A phenylalanine on a helix of dephospho-CoA kinase from Eurotiomycetes lies at the heart of this target site, between nonpolar side chains and a cluster of arginines. An 80-residue helical minibinder lies across it. Every structure and every effect on binding described here is computed, with none measured in an experiment.

Target sequence: MLLLGLTGSIATGKSTVSAILTSPPHSLPLIDADLLARQAVEPGTKAYHQIITYFGPSTPDLLLRLPPPPPAAKPQDEKHSDDKPAPKGRPLNRAALGRRVFGDTEAKKRDRAVLNRIIHPAVRRAMFKALLYCYVRGCWAVVLDVPLLFESGWDRLCASVVVVAVRDPELQIRRLLERDRAQGGGMTPQEATERVRSQWDVRLKAERCLGRNGAGVLPGFLAGKGGEEEARGLVIWNDGDKAELRREVGLVMDKVRRKSPRWWSWVCLLVPPVGFAAASWQLVRNLLDGWAWERRRKMEKAKL

Starting binder: DFPYKIDDDGGDPAEKALFKLNFLFFSLHMTRFFLIQAADDDGDDGDDNLEDAKDALDFLYVFLNSDDNPMDVFLDYLNS

Computed backbone of the complex, before any changes:
Amino acid sequence: MLLLGLTGSIATGKSTVSAILTSPPHSLPLIDADLLARQAVEPGTKAYHQIITYFGPSTPDLLLRLPPPPPAAKPQDEKHSDDKPAPKGRPLNRAALGRRVFGDTEAKKRDRAVLNRIIHPAVRRAMFKALLYCYVRGCWAVVLDVPLLFESGWDRLCASVVVVAVRDPELQIRRLLERDRAQGGGMTPQEATERVRSQWDVRLKAERCLGRNGAGVLPGFLAGKGGEEEARGLVIWNDGDKAELRREVGLVMDKVRRKSPRWWSWVCLLVPPVGFAAASWQLVRNLLDGWAWERRRKMEKAKL
Amino acid sequence: DFPYKIDDDGGDPAEKALFKLNFLFFSLHMTRFFLIQAADDDGDDGDDNLEDAKDALDFLYVFLNSDDNPMDVFLDYLNS
């Protein structure tokens, strides 16, 4: 099974690329890390109970007594709100939790650290189960959509990584403002600029991604040719309209499909040690790529 | 609540063995990934990655030692 890592930045169009990849003709299964994070804290989960146990007693007026959104759909006085009929879908009480954990005070930093310790293991376990499910179903490939793919180290599992990027930062800011207006928001250009700059520069992510095609750390015969022909790091430049984006996705997927011929999938299925050896080699290459990137960044910082 | 995977012939020992062998190598691959993540982690997430590696091994142990139908053991794990 080929793991296709998908990442990007705010307003680069990653969700549009994801939708194209899950639709015909590609029809790939999707593992969405953000969706799994939302599902991991739904009422009735272990993480939900842990959050209530830690945050409930210390902030009863924020969580239990005066939820910021007043939807009838989420009962604050019951642990398993999915058991109750709701008049309509409930907005999440995430704003109240966000106010408690976002900020620069030491108390908010501690609370954010506790929240992360509850959520991260739940998300990782959910991702493992989702990968296992796709593997058992005999999927030839699966899209692993992780916003922090390189930062989390999940790129090490990926046979190919795709970064959805925009060359012009001003275009990215403009698209963010247009999206906010369509949702009825009042975001200023300064706020949009700050949100774009609060993330990794997507051009730098693209550079990291294309570095996976390099031969720089391996002996010559092991290094392969380099370049996009190996399909280990691919960039989709979403600088144009949706029709152009769809063509770019098609080109990227043609390269990925050539990497995983049908006879190879049969060999890995019928002779599992061969598949394990190939996965072992992939993991070694991905670790070496990560090490080479970090070394290059350290050398550049030392010159400054 | 997952639909069953088609082609489960349950009674063929060779197909059961191949299914278990594929599970073994998948679980080993994921376990070593989590161990590598734990070794590289600079912060509190290191202990969490070690717990994920342990959980993958615990599942593998239960799955390999079960005399039950391999698909039923797997579906029980997914729903846990």

That phenylalanine is the target's Phe128. Each step makes one mutation in the reference, meaning the best design so far, and is compared with it.

## Step 1: Phe2

What happens on changing Phe2 to Ile, in the binder's opening loop?

Prediction: Binding stays about the same, and the starting design remains the reference. Phenylalanine has no steady partner on the target here, and isoleucine only grazes the target's Trp266.

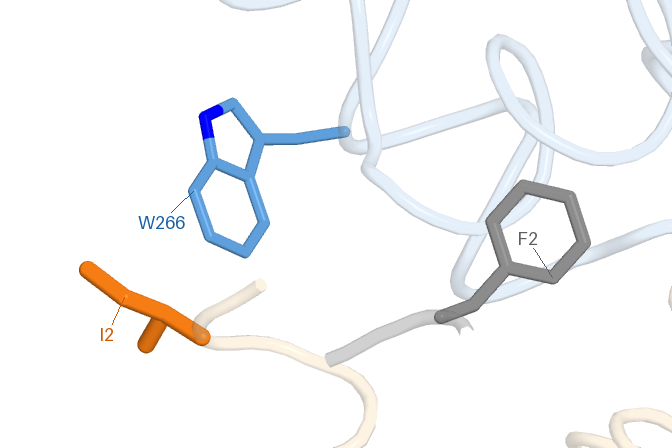
Phe2 to Ile near Trp266, with the old binder overlaid on the new pose, the old side chain gray, the new one orange and the target's residue blue. Dashes in these pictures mark polar contacts in a single prediction; some don't hold up in repeat predictions, and the text doesn't count them.

## Step 2: Phe33

How does Phe33 to Thr, in the binder's first helix, affect binding?

Prediction: Little change is expected, so phenylalanine stays. Its ring rests against the target's Gly153, Trp154, Arg156 and Leu157, while the smaller threonine reaches only Arg156 and Leu157. The ring's extra reach appears dispensable.

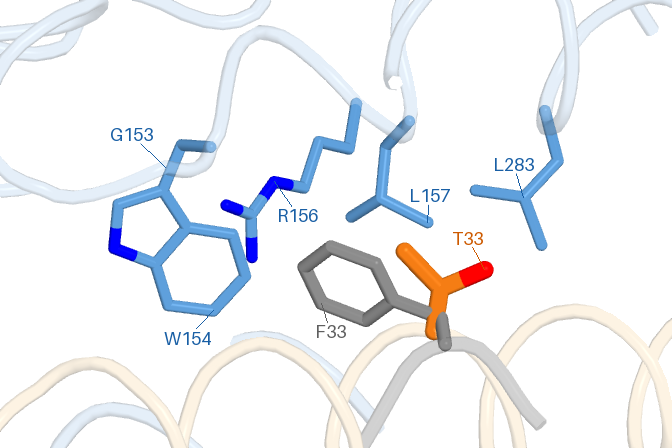
Phe33 to Thr, with the target's Gly153, Trp154, Arg156, Leu157 and Leu283.

## Step 3: Gln37

What about Gln37 to Val, one turn farther along the binder's helix?

Prediction: Modelled binding is essentially unchanged, and the reference stands. Glutamine hydrogen-bonds to the target's Arg156 and the backbone of Ser152, whereas valine merely brushes Ser152 and Gly153. Those bonds may add little because water can replace them.

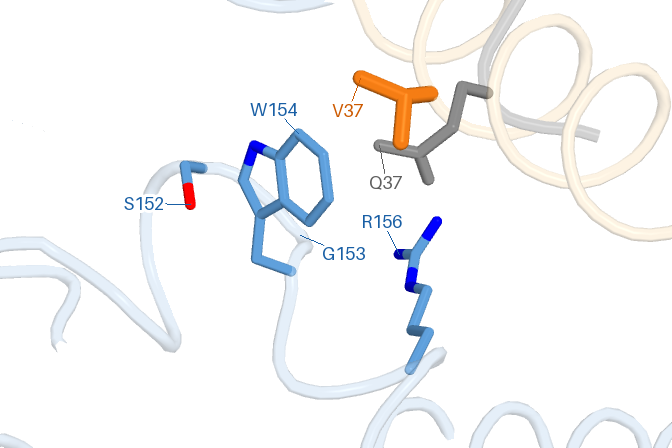
Gln37 to Val, with the target's Ser152, Gly153, Trp154 and Arg156.

## Step 4: Asp52

In the binder's second helix, what does Asp52 to Val do?

Prediction: It is predicted to strengthen binding greatly, and this design becomes the reference. Aspartate forms a salt bridge with the target's Arg124; valine instead nestles against Pro121, Arg124 and Arg125. Arginine has a hydrocarbon stem beneath its charged tip, so these stems and the proline ring probably offer a good seat for a compact nonpolar group.

The target's Arg124 also changes partners, losing a salt bridge to the binder's Asp48 while gaining contact with Phe34 and a hydrogen bond with Asn49.

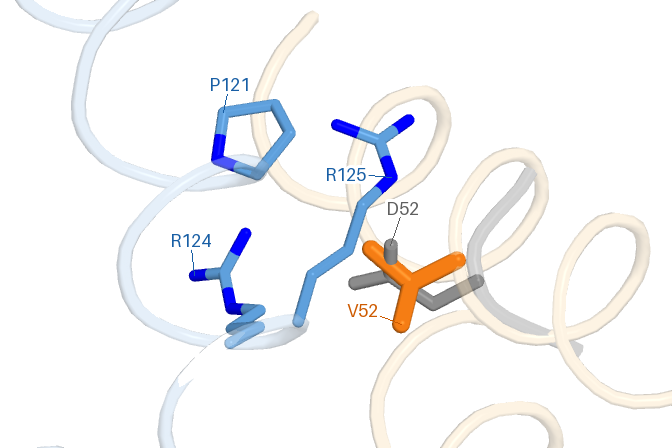
Asp52 to Val, with the target's Pro121, Arg124 and Arg125.

## Step 5: Leu18

Does Leu18 to Gln, early in the binder's first helix, make a difference?

Prediction: Hardly any is computed, and leucine is kept. It lies against the target's Leu270 and Pro272, while glutamine hydrogen-bonds to the backbone of Leu269. One kind of contact may compensate for the other.

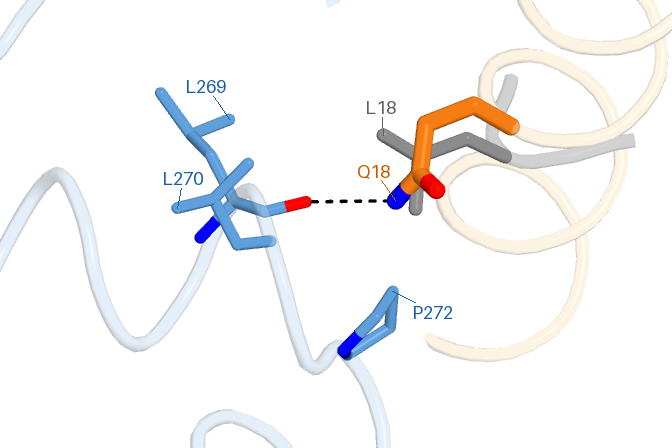
Leu18 to Gln, with the target's Leu269, Leu270 and Pro272.

## Step 6: Asp55

What follows from Asp55 to Pro in the binder's second helix?

Prediction: This mutation is predicted to weaken binding and is dropped. Proline touches the target's Arg124, Arg125 and Phe128, but gives up aspartate's salt bridge to Arg125. It also lacks the backbone hydrogen that helps hold a helix together, so lost charge pairing, helix strain or both could be responsible.

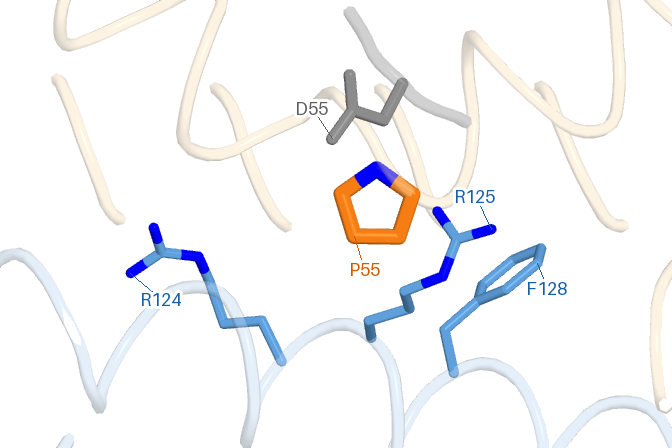
Asp55 to Pro, with the target's Arg124, Arg125 and Phe128.

## Step 7: Phe26

How does the binder fare with Phe26 to Met, midway along its first helix?

Prediction: Binding is expected to hold level, leaving the reference as it is. Both side chains meet the target's Leu131, Leu132 and Tyr135, which suggests that a flexible nonpolar chain can cover this patch about as well as a ring.

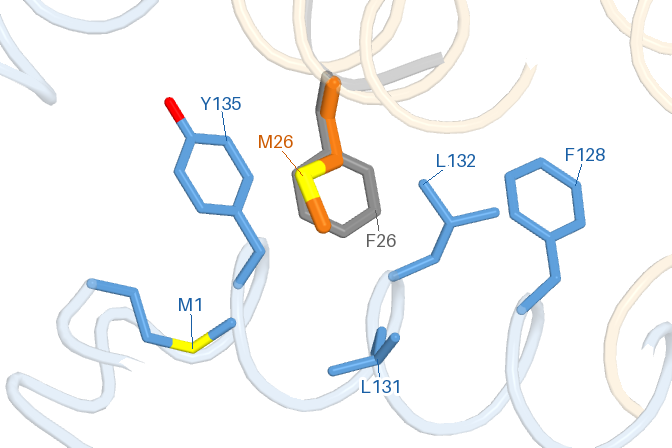
Phe26 to Met, with the target's Met1, Phe128, Leu131, Leu132 and Tyr135.

## Step 8: Ala56

What is the effect of Ala56 to Ile in the binder's second helix?

Prediction: Isoleucine is predicted to strengthen binding, and it joins Val52 in the new reference. Both alanine and isoleucine contact the target's Phe128, but the larger side chain probably covers the ring more fully. The binder's Phe34 meanwhile loses its contact with that ring.

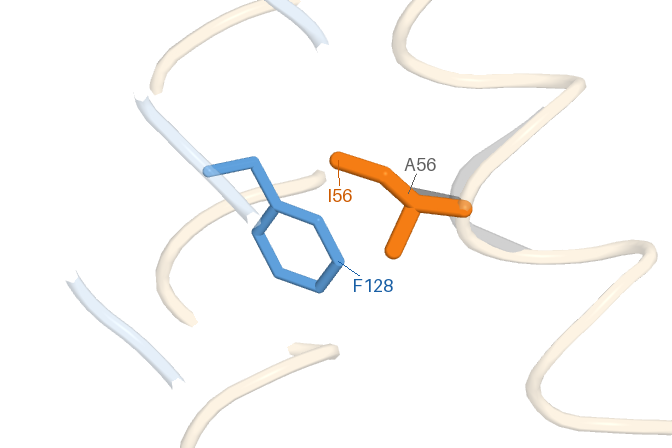
Ala56 to Ile, with the target's Phe128.

## Step 9: Val52

And Val52 to Phe, one turn earlier in the same binder helix?

Prediction: The swap is predicted to weaken binding, so valine stays. Phenylalanine still meets the target's Arg124 and Arg125 and reaches Phe128, but loses valine's contact with Pro121. Nonpolar character alone seems insufficient here, and the ring may be too bulky for the space valine fills.

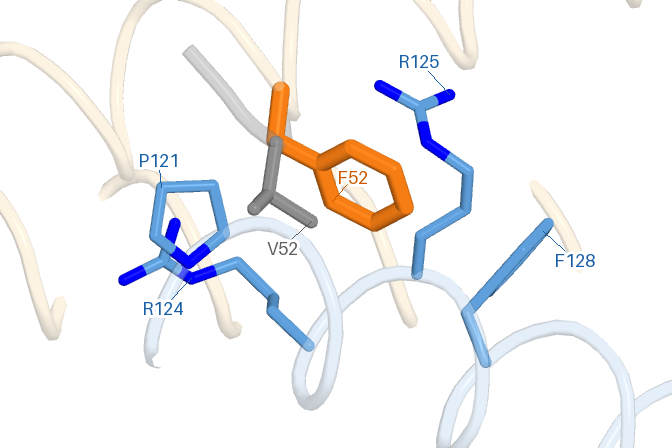
Val52 to Phe, with the target's Pro121, Arg124, Arg125 and Phe128.

## Step 10: Asp40

What comes of Asp40 to Glu, at the end of the binder's first helix?

Prediction: Computed binding scarcely moves, and aspartate remains. Either acid forms a salt bridge with the target's Arg156. The longer glutamate adds a hydrogen bond to the target's Trp291, without evident benefit.

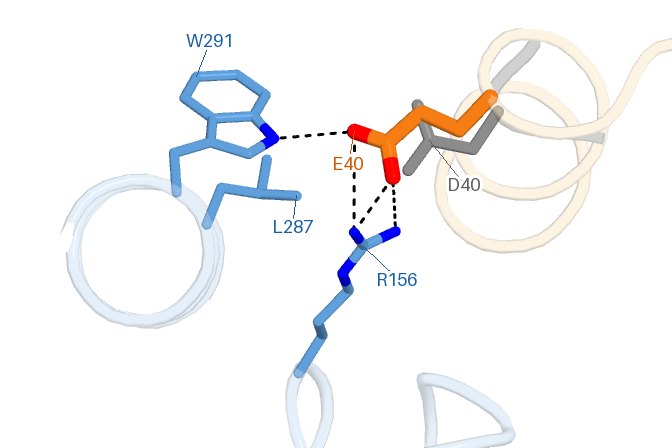
Asp40 to Glu, with the target's Arg156, Leu287 and Trp291.

## Step 11: Asn49

Does Asn49 to Asp, in the binder's second helix, alter binding?

Prediction: No appreciable shift is expected, and the reference holds. A hydrogen bond to the target's Arg124 becomes a salt bridge, and the binder's Glu51 gains one with the target's Arg117. The cost of drawing charges out of water may offset their attraction.

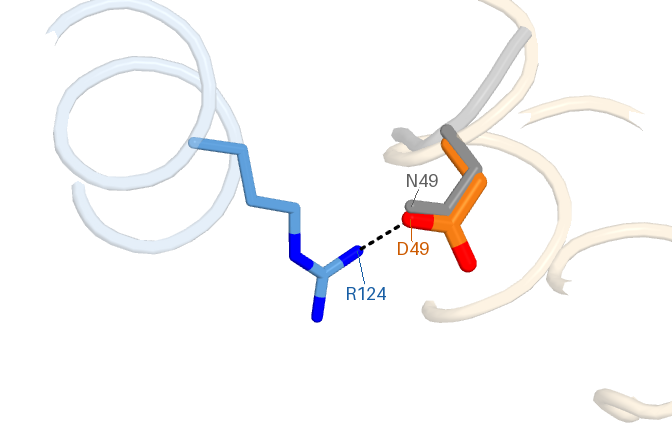
Asn49 to Asp, with the target's Arg124.

## Step 12: Asp40

Back at the end of the binder's first helix, what does Asp40 to Pro do?

Prediction: It is predicted to leave binding much as it was and is not carried forward. The salt bridge to the target's Arg156 disappears, and proline finds no lasting partner. Together with the glutamate result, this suggests that the bridge contributes little.

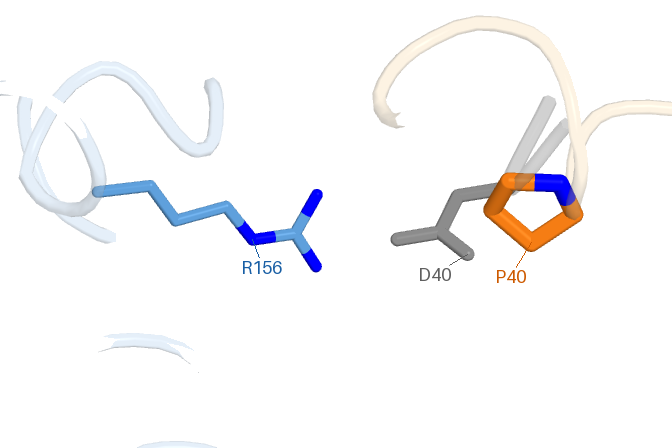
Asp40 to Pro, with the target's Arg156.

## Step 13: Leu18

How does Leu18 to Met, in the binder's first helix, compare with the reference?

Prediction: The two are about equal in modelled binding, so leucine stays. Methionine keeps the same contacts with the target's Leu270 and Pro272. Since glutamine also makes little difference, this position appears tolerant.

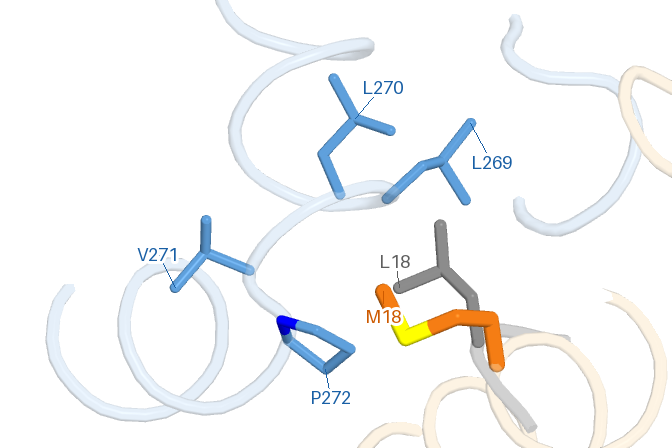
Leu18 to Met, with the target's Leu269, Leu270, Val271 and Pro272.

## Step 14: Asp48

What happens with Asp48 to Thr in the binder's second helix?

Prediction: Binding is expected to remain similar, and the mutation is set aside. Both residues sit against the target's Arg117 and Pro121. Threonine adds a hydrogen bond to the target's Arg124, perhaps of little value because that arginine already has polar partners.

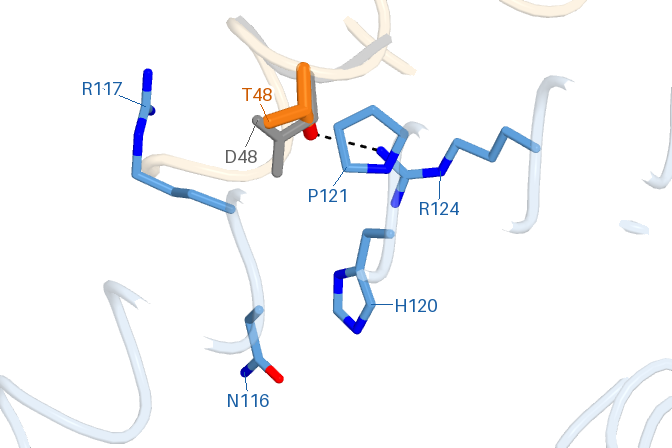
Asp48 to Thr, with the target's Asn116, Arg117, His120, Pro121 and Arg124.

## What does this target want from a binder?

The best design overall carries Asp52 to Val and Ala56 to Ile. Together they are predicted to strengthen binding greatly over the start, and the interface is modelled with confidence.

Final binder: DFPYKIDDDGGDPAEKALFKLNFLFFSLHMTRFFLIQAADDDGDDGDDNLEVAKDILDFLYVFLNSDDNPMDVFLDYLNS

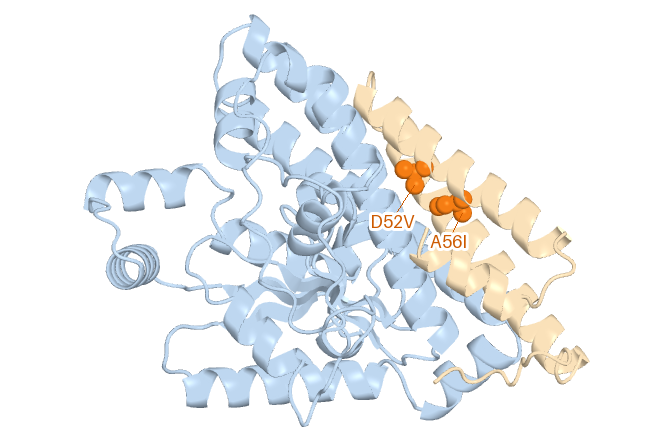
The final complex, with the target pale blue, the binder pale orange and the changed side chains, Val52 and Ile56, as orange spheres.

The predictions favor well-fitted nonpolar side chains on the binder's second helix: a compact valine at position 52 against the target's Pro121, Arg124 and Arg125, and isoleucine at 56 against Phe128. Nearby, the binder's Asp45, Asn49, Glu51 and Asp55 give those arginines polar partners.

The first helix supplies a broad contact surface. The binder's Phe25, Phe26, His29 and Met30 cover nonpolar target residues including Leu131, Leu157 and Phe276, and its Asn22 hydrogen-bonds to the target's Tyr135. From the third helix, Phe74, Tyr77 and Leu78 add further packing. Of these binder positions only 26 is varied, and it accepts phenylalanine or methionine.

Binder positions 2, 18, 33, 37, 40, 48 and 49 tolerate the mutations tried, and extra hydrogen bonds or salt bridges there bring no clear predicted gain. The predictions favor keeping proline out of position 55, choosing isoleucine over the small alanine at 56, and avoiding both aspartate and bulky phenylalanine at 52.